Single-Mutation Design of a Minibinder Against Peroxiredoxin

The target was peroxiredoxin, one of a family of enzymes that break down peroxides; the sequence used may cover one domain of it. The binder was a minibinder of 86 residues. All structures and outcomes described here were computed by modelling the complex and judging its interface; none was measured in a laboratory.

Target sequence: METTSNATTGGTRLPRLNEPAPDFEATTTHGVIRLADYAGGWLVLFSHPADFTPVCTTEFLAFAAIYPELQRRHTELLGLSIDSVSSHIAWVRNIEEKTSVTIPFPIIADLDRAVATAYGMVMPGESTTETSRCVFVIDPIGRVRAMVYYPLTTGRNTEEIVRLVDALQMVDARQVATPANWRPGDKVIIPTPATVEVAAERMSEEYASRTEGFERVDWYLCKKSVEAV
Starting binder sequence: MTDEEKAEEALRTVKALLKRVIEIDPDDDVEEARRIKKILRDAKRRLEKYAADPNRGSPEARHRLQNKLRAVKRMRRYAEGFFARN

The two are predicted to dock like this:
């Protein structure tokens, strides 16, 4: 739904799937970074409520733990909260000192909430000032491909973020869909036939014999095996 | 144009091509795929030339230039991989 109008700047429209991610240029712990600096690869942009808090700290440890897996998938991490860059630096140093874990990714210091507002990360029912636990998966051409929102009280499952990236990359590489609970190595869904002729082909023994790992429930629910991406 | 403005123009050009990359069939659109590969290669080469002098510009300008170079390298890798699979 667009906020059209005529001459007004209207309210900020929330991000929607398969649309351009809101642009930004922001101060981070690794210098000034723009959304365009990530083009050509995948980006996981995530927000947290506040530095030096317990759930957020466990999440940063978890994100650091999956960071090598994301790197192997050509995917970068970028954090965000409304804390200052000095707070971020102190927190990262404190985490390393107390846990021996290095935080290898930049964190946006979004003091004026410009980026948080553009992404709809401030949700008044949770906090009027701090960001919620949001995750945005942004593809190589800058489209938002997934959005995940967690409540203040509940730490995120970072392995699910890796799984989500895997699924989206499989979809893009093979023009397939992934079934519920799909993990790499599982069969993928063959796109649903759009015509009676293609549906008939899908039911044929010839199609079944030439399709690797073919599994059929009916014309609209067929799976196949694929090579890893 | 300054080196930074030239780098920004190159980045913008390559980014616009990414949308086209996912739409073409390199087996059917051979000349277009070849043209896109050349544009990507030339953009990368140009940015590498600008990035080669560590004394050029302020530290902030060099940081921004390195970010652009990394992005162009990612975009080229993405396009080359997409063409090879399709």
């Amino acid at each position: 739904m667009e906020t059209t109008s005529n001459a007004t700047t209207g309210g900020t429209r929330l991000p929607r799937l398969n649309e351009p991610a809101p642009d930004f240029e922001a101060t981070t712990t690794h210098g000034v970074i723009r959304l365009a600096d990530y083009a050509g690869g995948w980006l996981v942009l995530f927000s947290h409520p506040a530095d030096f808090t317990p759930v957020c700290t466990t999440e940063f440890l978890a994100f650091a733990a999956i960071y090598p897996e994301l790197q192997r998938r050509h995917t970068e991490l970028l954090g965000l909260s409304i804390d200052s860059v000095s707070s971020h630096i102190a927190w990262v140093r404190n985490i390393e000192e107390k846990t021996s874990v290095t935080i290898p990714f930049p964190i946006i210091a979004d003091l004026d909430r410009a980026v948080a507002t553009a992404y709809g990360m401030v949700m008044p029912g949770e906090s009027t000032t701090e960001t919620s636990r949001c995750v945005f998966v942004i593809d190589p051409i800058g489209r938002v491909r997934a959005m995940v929102y967690y409540p203040l009280t509940t730490g995120r499952n970072t392995e699910e973020i890796v799984r989500l990236v895997d699924a989206l990359q499989m979809v893009d590489a093979r023009q397939v869909a992934t079934p519920a609970n799909w993990r790499p190595g599982d069969k993928v869904i063959i796109p649903t036939p759009a015509t009676v002729e293609v549906a008939a082909e899908r039911m044929s023994e010839e199609y079944a014999s030439r399709t690797e790992g073919f599994e059929r429930v009916d014309w609209y629910l067929c799976k196949k095996s694929v090579e890893a991406v | 144009m300054t080196d930074e403005e030239k780098a920004e123009e190159a980045l913008r050009t390559v980014k616009a091509l990414l949308k086209r990359v996912i739409e073409i069939d390199p087996d059917d659109d051979v000349e277009e795929a070849r043209r896109i590969k050349k544009i990507l290669r030339d953009a990368k080469r140009r940015l590498e030339k600008y990035a080669a002098d560590p004394n050029r510009g302020s530290p902030e300008a060099r940081h921004r230039l390195q970010n652009k170079l990394r992005a162009v390298k990612r975009m080229r890798r993405y396009a080359e991989g997409f063409f090879a699979r399709n």

The starting design was predicted to sit on the target mainly through its first and third helices. On helix 1, the binder's Glu8 formed a salt bridge with target Arg34, and its Leu18 packed against target Ile141. Helix 3 supplied most of the contacts. Binder His63 hydrogen-bonded to the backbone of target His30 and Val32, and binder Asn67 hydrogen-bonded to target Asp37. Binder Arg74 reached the backbone of Asp37 and formed a salt bridge with target Glu76, while binder Tyr78 lay against target Gly40 and Pro140. The surface beneath the binder was therefore mixed, with small and nonpolar residues set among charged ones.

Each round below made one mutation in the template, meaning the best design so far. A mutation was carried forward only if its predicted result was better than the template's.

Round 1. The mutation was p.Glu60Arg, on helix 3 of the binder. In the template, Glu60 had no lasting contact with the target. The predicted status of p.Glu60Arg was diminished affinity versus the template, so Glu60 was kept. The modelled complex was too uncertain for any contacts of Arg60 to be read. The change reversed a charge, but nothing in the contacts explains the loss.

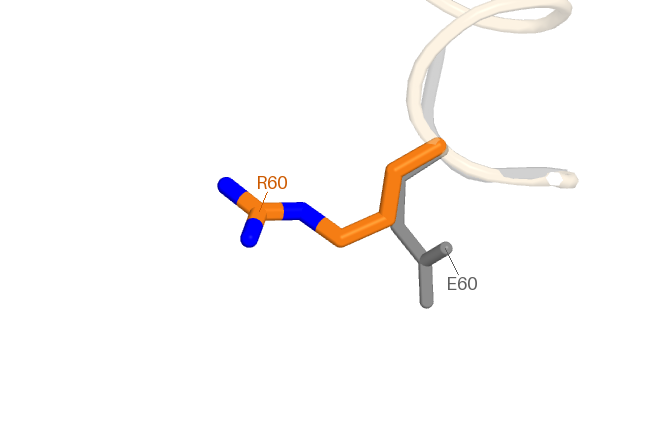
Close-up of p.Glu60Arg, with the old side chain in gray and the new one in orange; target residues are blue in these views, but none lies close enough to be drawn here. Throughout, dashed lines are the polar contacts of just the one model drawn; the text goes by what most predictions agree on, which may be fewer bonds.

Round 2. The mutation was p.Lys15Leu, on helix 1 of the binder. Lys15 had made only slight contact with target Ala36. The predicted binding call for p.Lys15Leu against the target was a gain, and Leu15 entered the template. The new side chain touched target Ala36 and Ala39, again lightly. A plausible reason is polarity: leucine is nonpolar and suits alanine neighbours better than a charged lysine does.

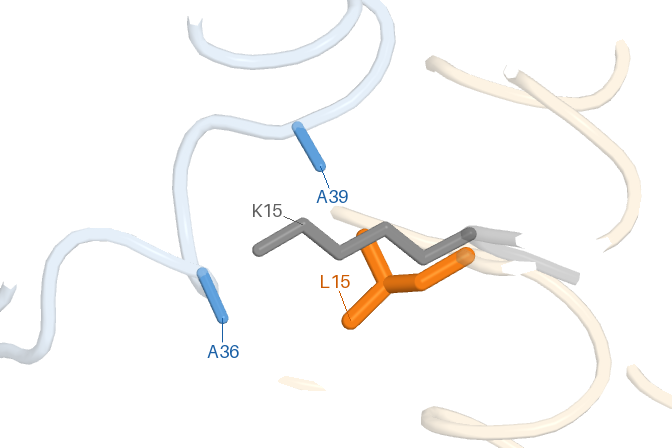
Close-up of p.Lys15Leu, with target Ala36 and Ala39.

Round 3. The same position was changed again, by p.Leu15Glu. Leu15 had rested lightly on target Ala36 and Ala39. The Glu15 form of the binder was predicted to grip the target less tightly, and Leu15 stayed. Glu15 did form a salt bridge with target Arg34, an attraction between opposite charges. That new contact evidently did not make up for the loss of a nonpolar side chain beside the alanines, which is the likeliest reading of the result.

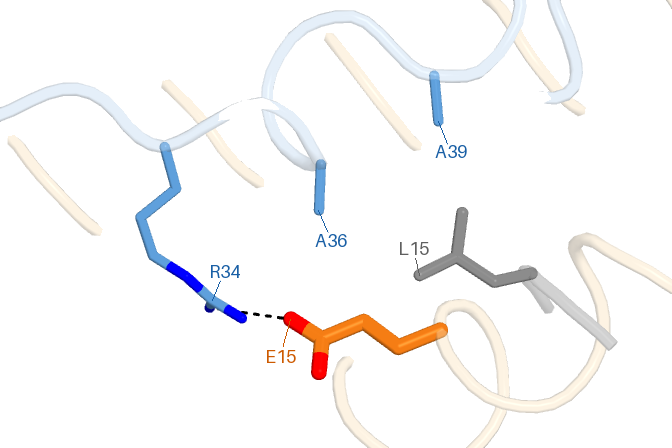
Close-up of p.Leu15Glu, with target Arg34, Ala36 and Ala39.

Round 4. The mutation was p.Tyr78Gln, on helix 3 of the binder. Tyr78 had packed against target Gly40 and Pro140. Variant p.Tyr78Gln behaved in the predictions as a badly compromised binder, a large loss, and the template was unchanged. No dependable placement of the mutant on the target emerged, so its contacts cannot be described. Glutamine is smaller than tyrosine and has no aromatic ring, so it probably could not replace the broad packing on glycine and proline.

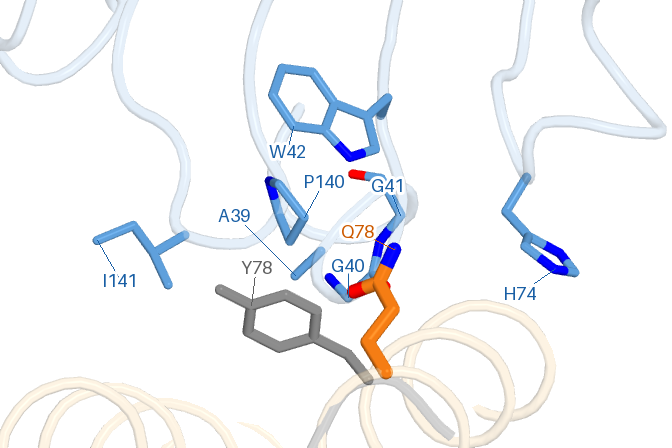
Close-up of p.Tyr78Gln, the variant laid onto the earlier design's pose, with target Ala39, Gly40, Gly41, Trp42, His74, Pro140 and Ile141.

Round 5. The mutation was p.Lys68Trp, on helix 3 of the binder. Lys68 had sat near target Arg34, two positive charges close together. Against the template, p.Lys68Trp was predicted to leave a poorer binder, and Lys68 was retained. Yet Trp68 packed on target Arg34 and hydrogen-bonded to target Asp37, and binder Leu15 now packed on target Ala39. One possible cost was that binder Arg64 came close to target Arg34, bringing like charges together. Otherwise the contacts look favorable and do not account for the loss.

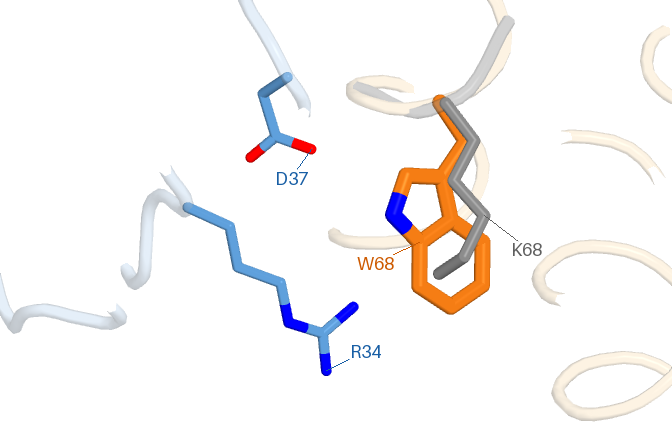
Close-up of p.Lys68Trp, with target Arg34 and Asp37.

Round 6. The mutation was p.Arg85Lys, near the end of the binder's helix 3. Arg85 had made at most a glancing contact with target Ala173. Relative to the template, p.Arg85Lys was predicted to be neutral for binding the target, and the template kept its arginine. Lys85 made no lasting contact. The swap preserved the positive charge at a site that contributed little, which probably explains the small effect.

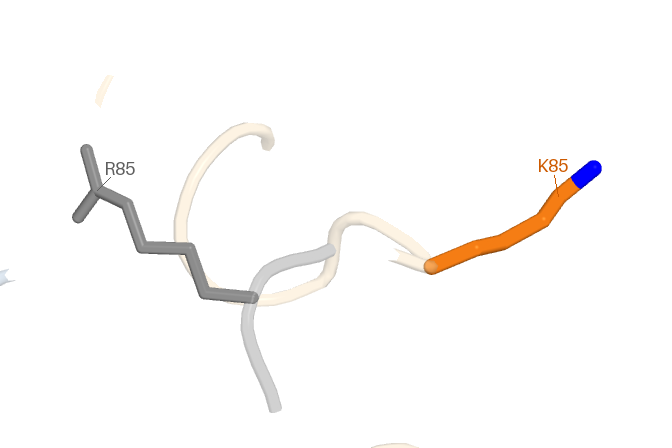
Close-up of p.Arg85Lys, the old binder laid onto the new pose, with no target residue close enough to be drawn.

Round 7. The mutation was p.Arg74Thr, in the middle of the helix 3 contact surface. Arg74 had hydrogen-bonded to the backbone of target Asp37, packed on target Gly40 and formed a salt bridge with target Glu76. The predicted status of p.Arg74Thr was affinity greatly diminished versus the template, and Arg74 stayed. The model gave no reliable position for the mutant on the target. Threonine is short and uncharged, so it could not be expected to replace the salt bridge to Glu76.

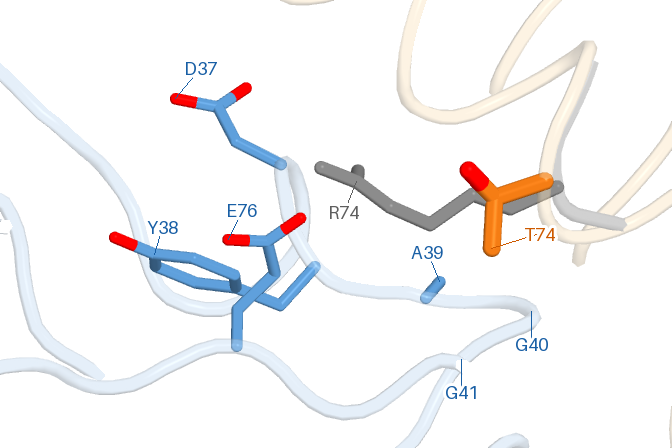
Close-up of p.Arg74Thr, the variant laid onto the earlier design's pose, with target Asp37, Tyr38, Ala39, Gly40, Gly41 and Glu76.

Round 8. The mutation was p.Glu8Arg, on helix 1 of the binder. Glu8 had formed a salt bridge with target Arg34. The predicted binding call for p.Glu8Arg against the target was a loss, and Glu8 was kept. Arg8 made no lasting contact. The likely reason is charge: an arginine facing target Arg34 replaces attraction with repulsion.

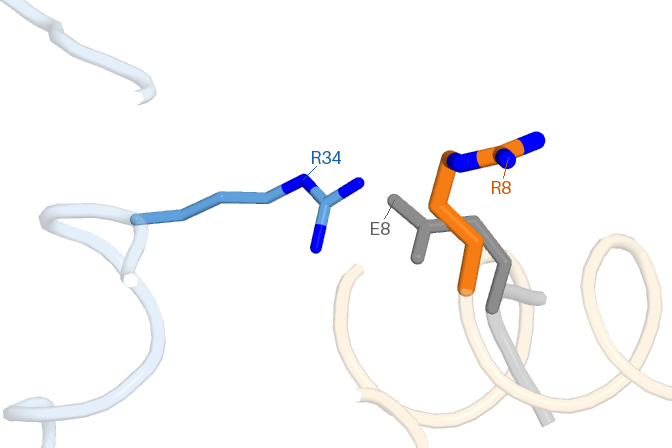
Close-up of p.Glu8Arg, with target Arg34.

Round 9. The mutation was p.His63Phe, on helix 3 of the binder. His63 had hydrogen-bonded to the backbone of target His30 and Val32 and packed on target Gly31. The Phe63 form of the binder was predicted to grip the target more tightly, and it became the template. Phe63 packed on target His30, Gly31 and Ile33. The hydrogen bonds of His63 were gone, as was one from binder Asn67 to the backbone of Val32. The larger nonpolar ring probably repaid those losses through wider packing.

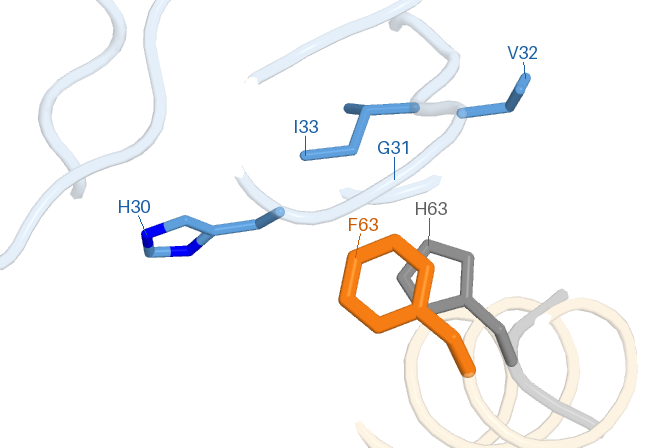
Close-up of p.His63Phe, with target His30, Gly31, Val32 and Ile33.

Round 10. The mutation was p.Val30Ser, in a loop of the binder. Val30 had no lasting contact with the target. Variant p.Val30Ser behaved in the predictions as a much improved binder, and Ser30 joined the template. Ser30 did not touch the target either, but the whole binder shifted. Binder Arg35 now packed on target Pro20, Ile141 and Arg143, while the Glu8 salt bridge to target Arg34 and the Leu18 packing on target Ile141 were lost. The gain may come from this new placement, but the contacts do not show why serine brought it about.

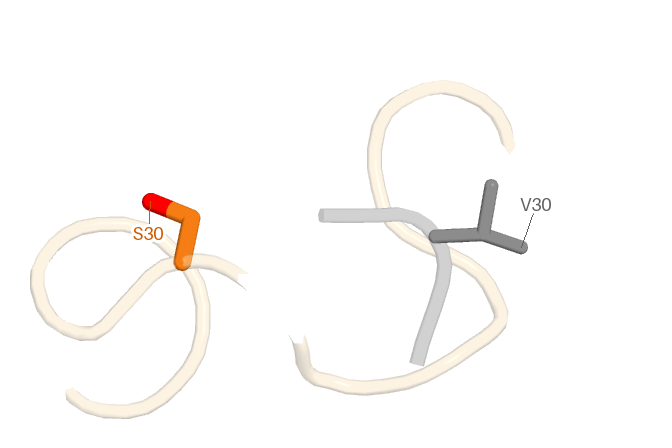
Close-up of p.Val30Ser, the old binder laid onto the new pose, with no target residue close enough to be drawn.

Round 11. The mutation was p.Asn67Asp, on helix 3 of the binder. Asn67 had hydrogen-bonded to target Asp37 and packed against it. Against the template, p.Asn67Asp was predicted to leave a far poorer binder, and Asn67 stayed. Asp67 kept no lasting contact. Binder Phe63 also lost its packing on target Gly31 and Ile33, and binder Arg74 lost its salt bridge with target Glu76. The probable cause is repulsion between two negative charges, Asp67 on the binder and Asp37 on the target.

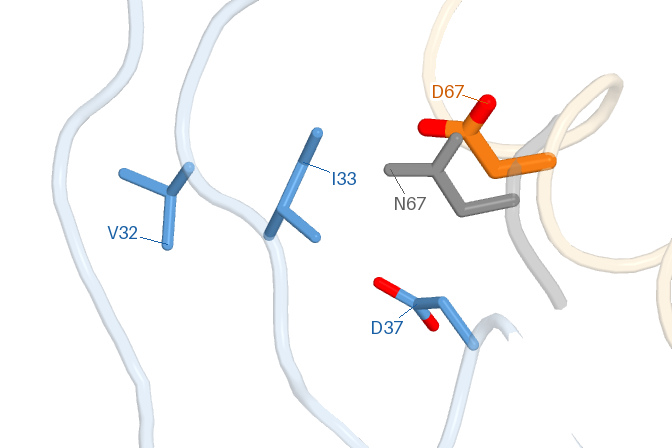
Close-up of p.Asn67Asp, with target Val32, Ile33 and Asp37.

Round 12. The mutation was p.Ile39Arg, on helix 2 of the binder. Ile39 had packed on target Ala39 and Ile141. Relative to the template, p.Ile39Arg was predicted to be strongly detrimental to binding the target, so Ile39 remained. Arg39 made no lasting contact, and the binder shifted. Binder Leu15 and Lys19 now packed on target Ile141, and binder Lys68 formed a salt bridge with target Asp37, but the contacts of binder Arg35 with Pro20, Ile141 and Arg143 disappeared. A charged side chain was probably a poor match for the nonpolar patch that isoleucine had covered.

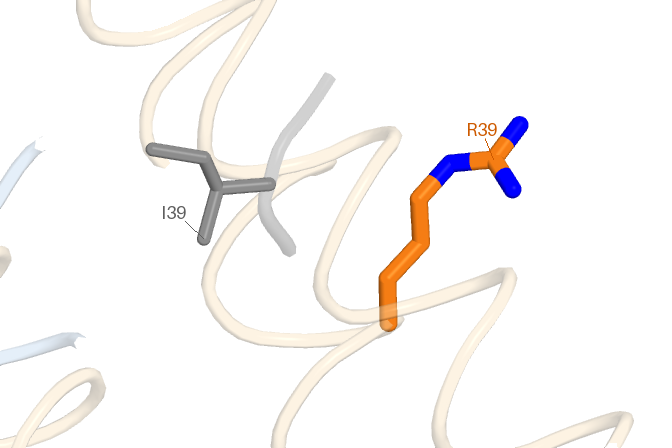
Close-up of p.Ile39Arg, the old binder laid onto the new pose, with no target residue close enough to be drawn.

Round 13. The same position was changed by p.Ile39Pro, again replacing the isoleucine that packed on target Ala39 and Ile141. The predicted status of p.Ile39Pro was greatly diminished affinity versus the template, which was left as it was. Pro39 made no lasting contact, and the binder shifted again. Binder Leu18 and Ile22 packed on target Ile141, while Arg35 lost all three of its partners. Proline is nonpolar but smaller than isoleucine, so it probably could not fill the same space.

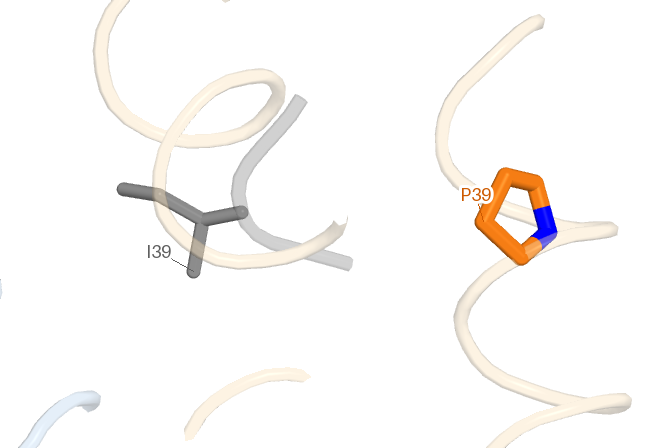
Close-up of p.Ile39Pro, the old binder laid onto the new pose, with no target residue close enough to be drawn.

Round 14. The mutation was p.Arg64Tyr, on helix 3 of the binder. Arg64 had formed a salt bridge with target Glu25. The predicted binding call for p.Arg64Tyr against the target was no change, and the template kept Arg64. Tyr64 packed on target Arg34 instead, and binder Lys68 gained a salt bridge with target Asp37. These new contacts may have offset the lost charge pairing.

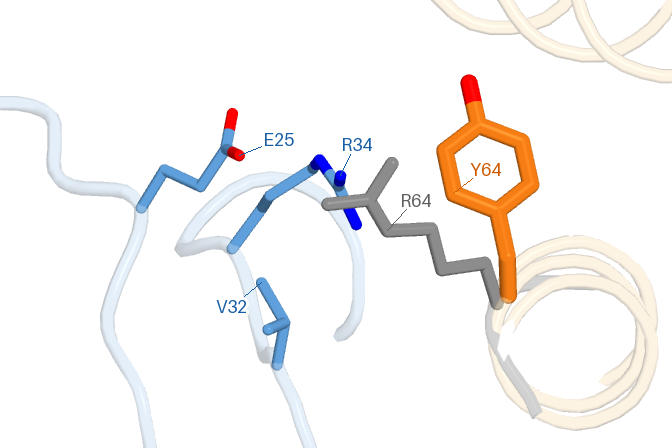
Close-up of p.Arg64Tyr, with target Glu25, Val32 and Arg34.

Round 15. The mutation was p.Phe63Leu, on helix 3 of the binder. Phe63 had packed on target His30, Gly31, Val32 and Ile33. The Leu63 form of the binder was predicted to grip the target less tightly, and Phe63 was kept. Leu63 packed only on Gly31. Leucine is nonpolar but smaller and lacks a ring, which probably explains the narrower contact.

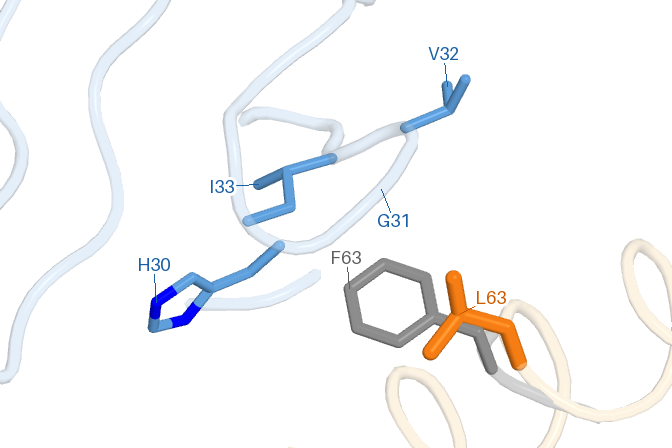
Close-up of p.Phe63Leu, with target His30, Gly31, Val32 and Ile33.

The best design overall was the one reached in round 10, carrying p.Lys15Leu, p.His63Phe and p.Val30Ser. It was predicted to be far better than the starting design, with a confidently modelled interface.

Final binder sequence: MTDEEKAEEALRTVLALLKRVIEIDPDDDSEEARRIKKILRDAKRRLEKYAADPNRGSPEARFRLQNKLRAVKRMRRYAEGFFARN

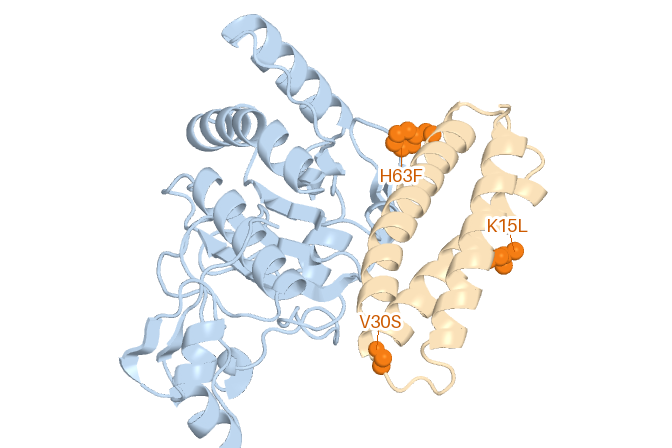
The whole final complex, with the target in pale blue, the binder in pale orange, and the side chains that differ from the start shown as orange spheres.

What this target wants from a binder, as far as the predictions show, is a third helix that reads several kinds of surface in turn. At binder position 63 they favor a large aromatic side chain against target residues 30 to 33: phenylalanine did better than both histidine and leucine. At position 67 they favor neutral asparagine beside target Asp37, and a negative charge there should be avoided. Position 74 needs a long, positively charged side chain to reach Asp37 and Glu76, and position 78 an aromatic one over Gly40, Pro140 and Ile141. On helix 2, position 39 favors isoleucine against Ala39 and Ile141; neither arginine nor proline served. Binder Arg35, Arg46, Ala71, Met75 and Arg77 also touch the target in the final model, but they were never varied, so their importance is untested.

Other positions call for more caution. Leucine was favored over lysine and glutamate at position 15, though its contacts were slight. Positions 64 and 85 tolerated the one change tried at each. Arginine at position 8 was unfavorable in the earlier pose, but the final pose no longer uses the Glu8 salt bridge. The losses at positions 60 and 68 have no clear explanation in the contacts. Ser30 is a reminder that a residue touching nothing can still accompany a large predicted change, by altering how the whole binder sits.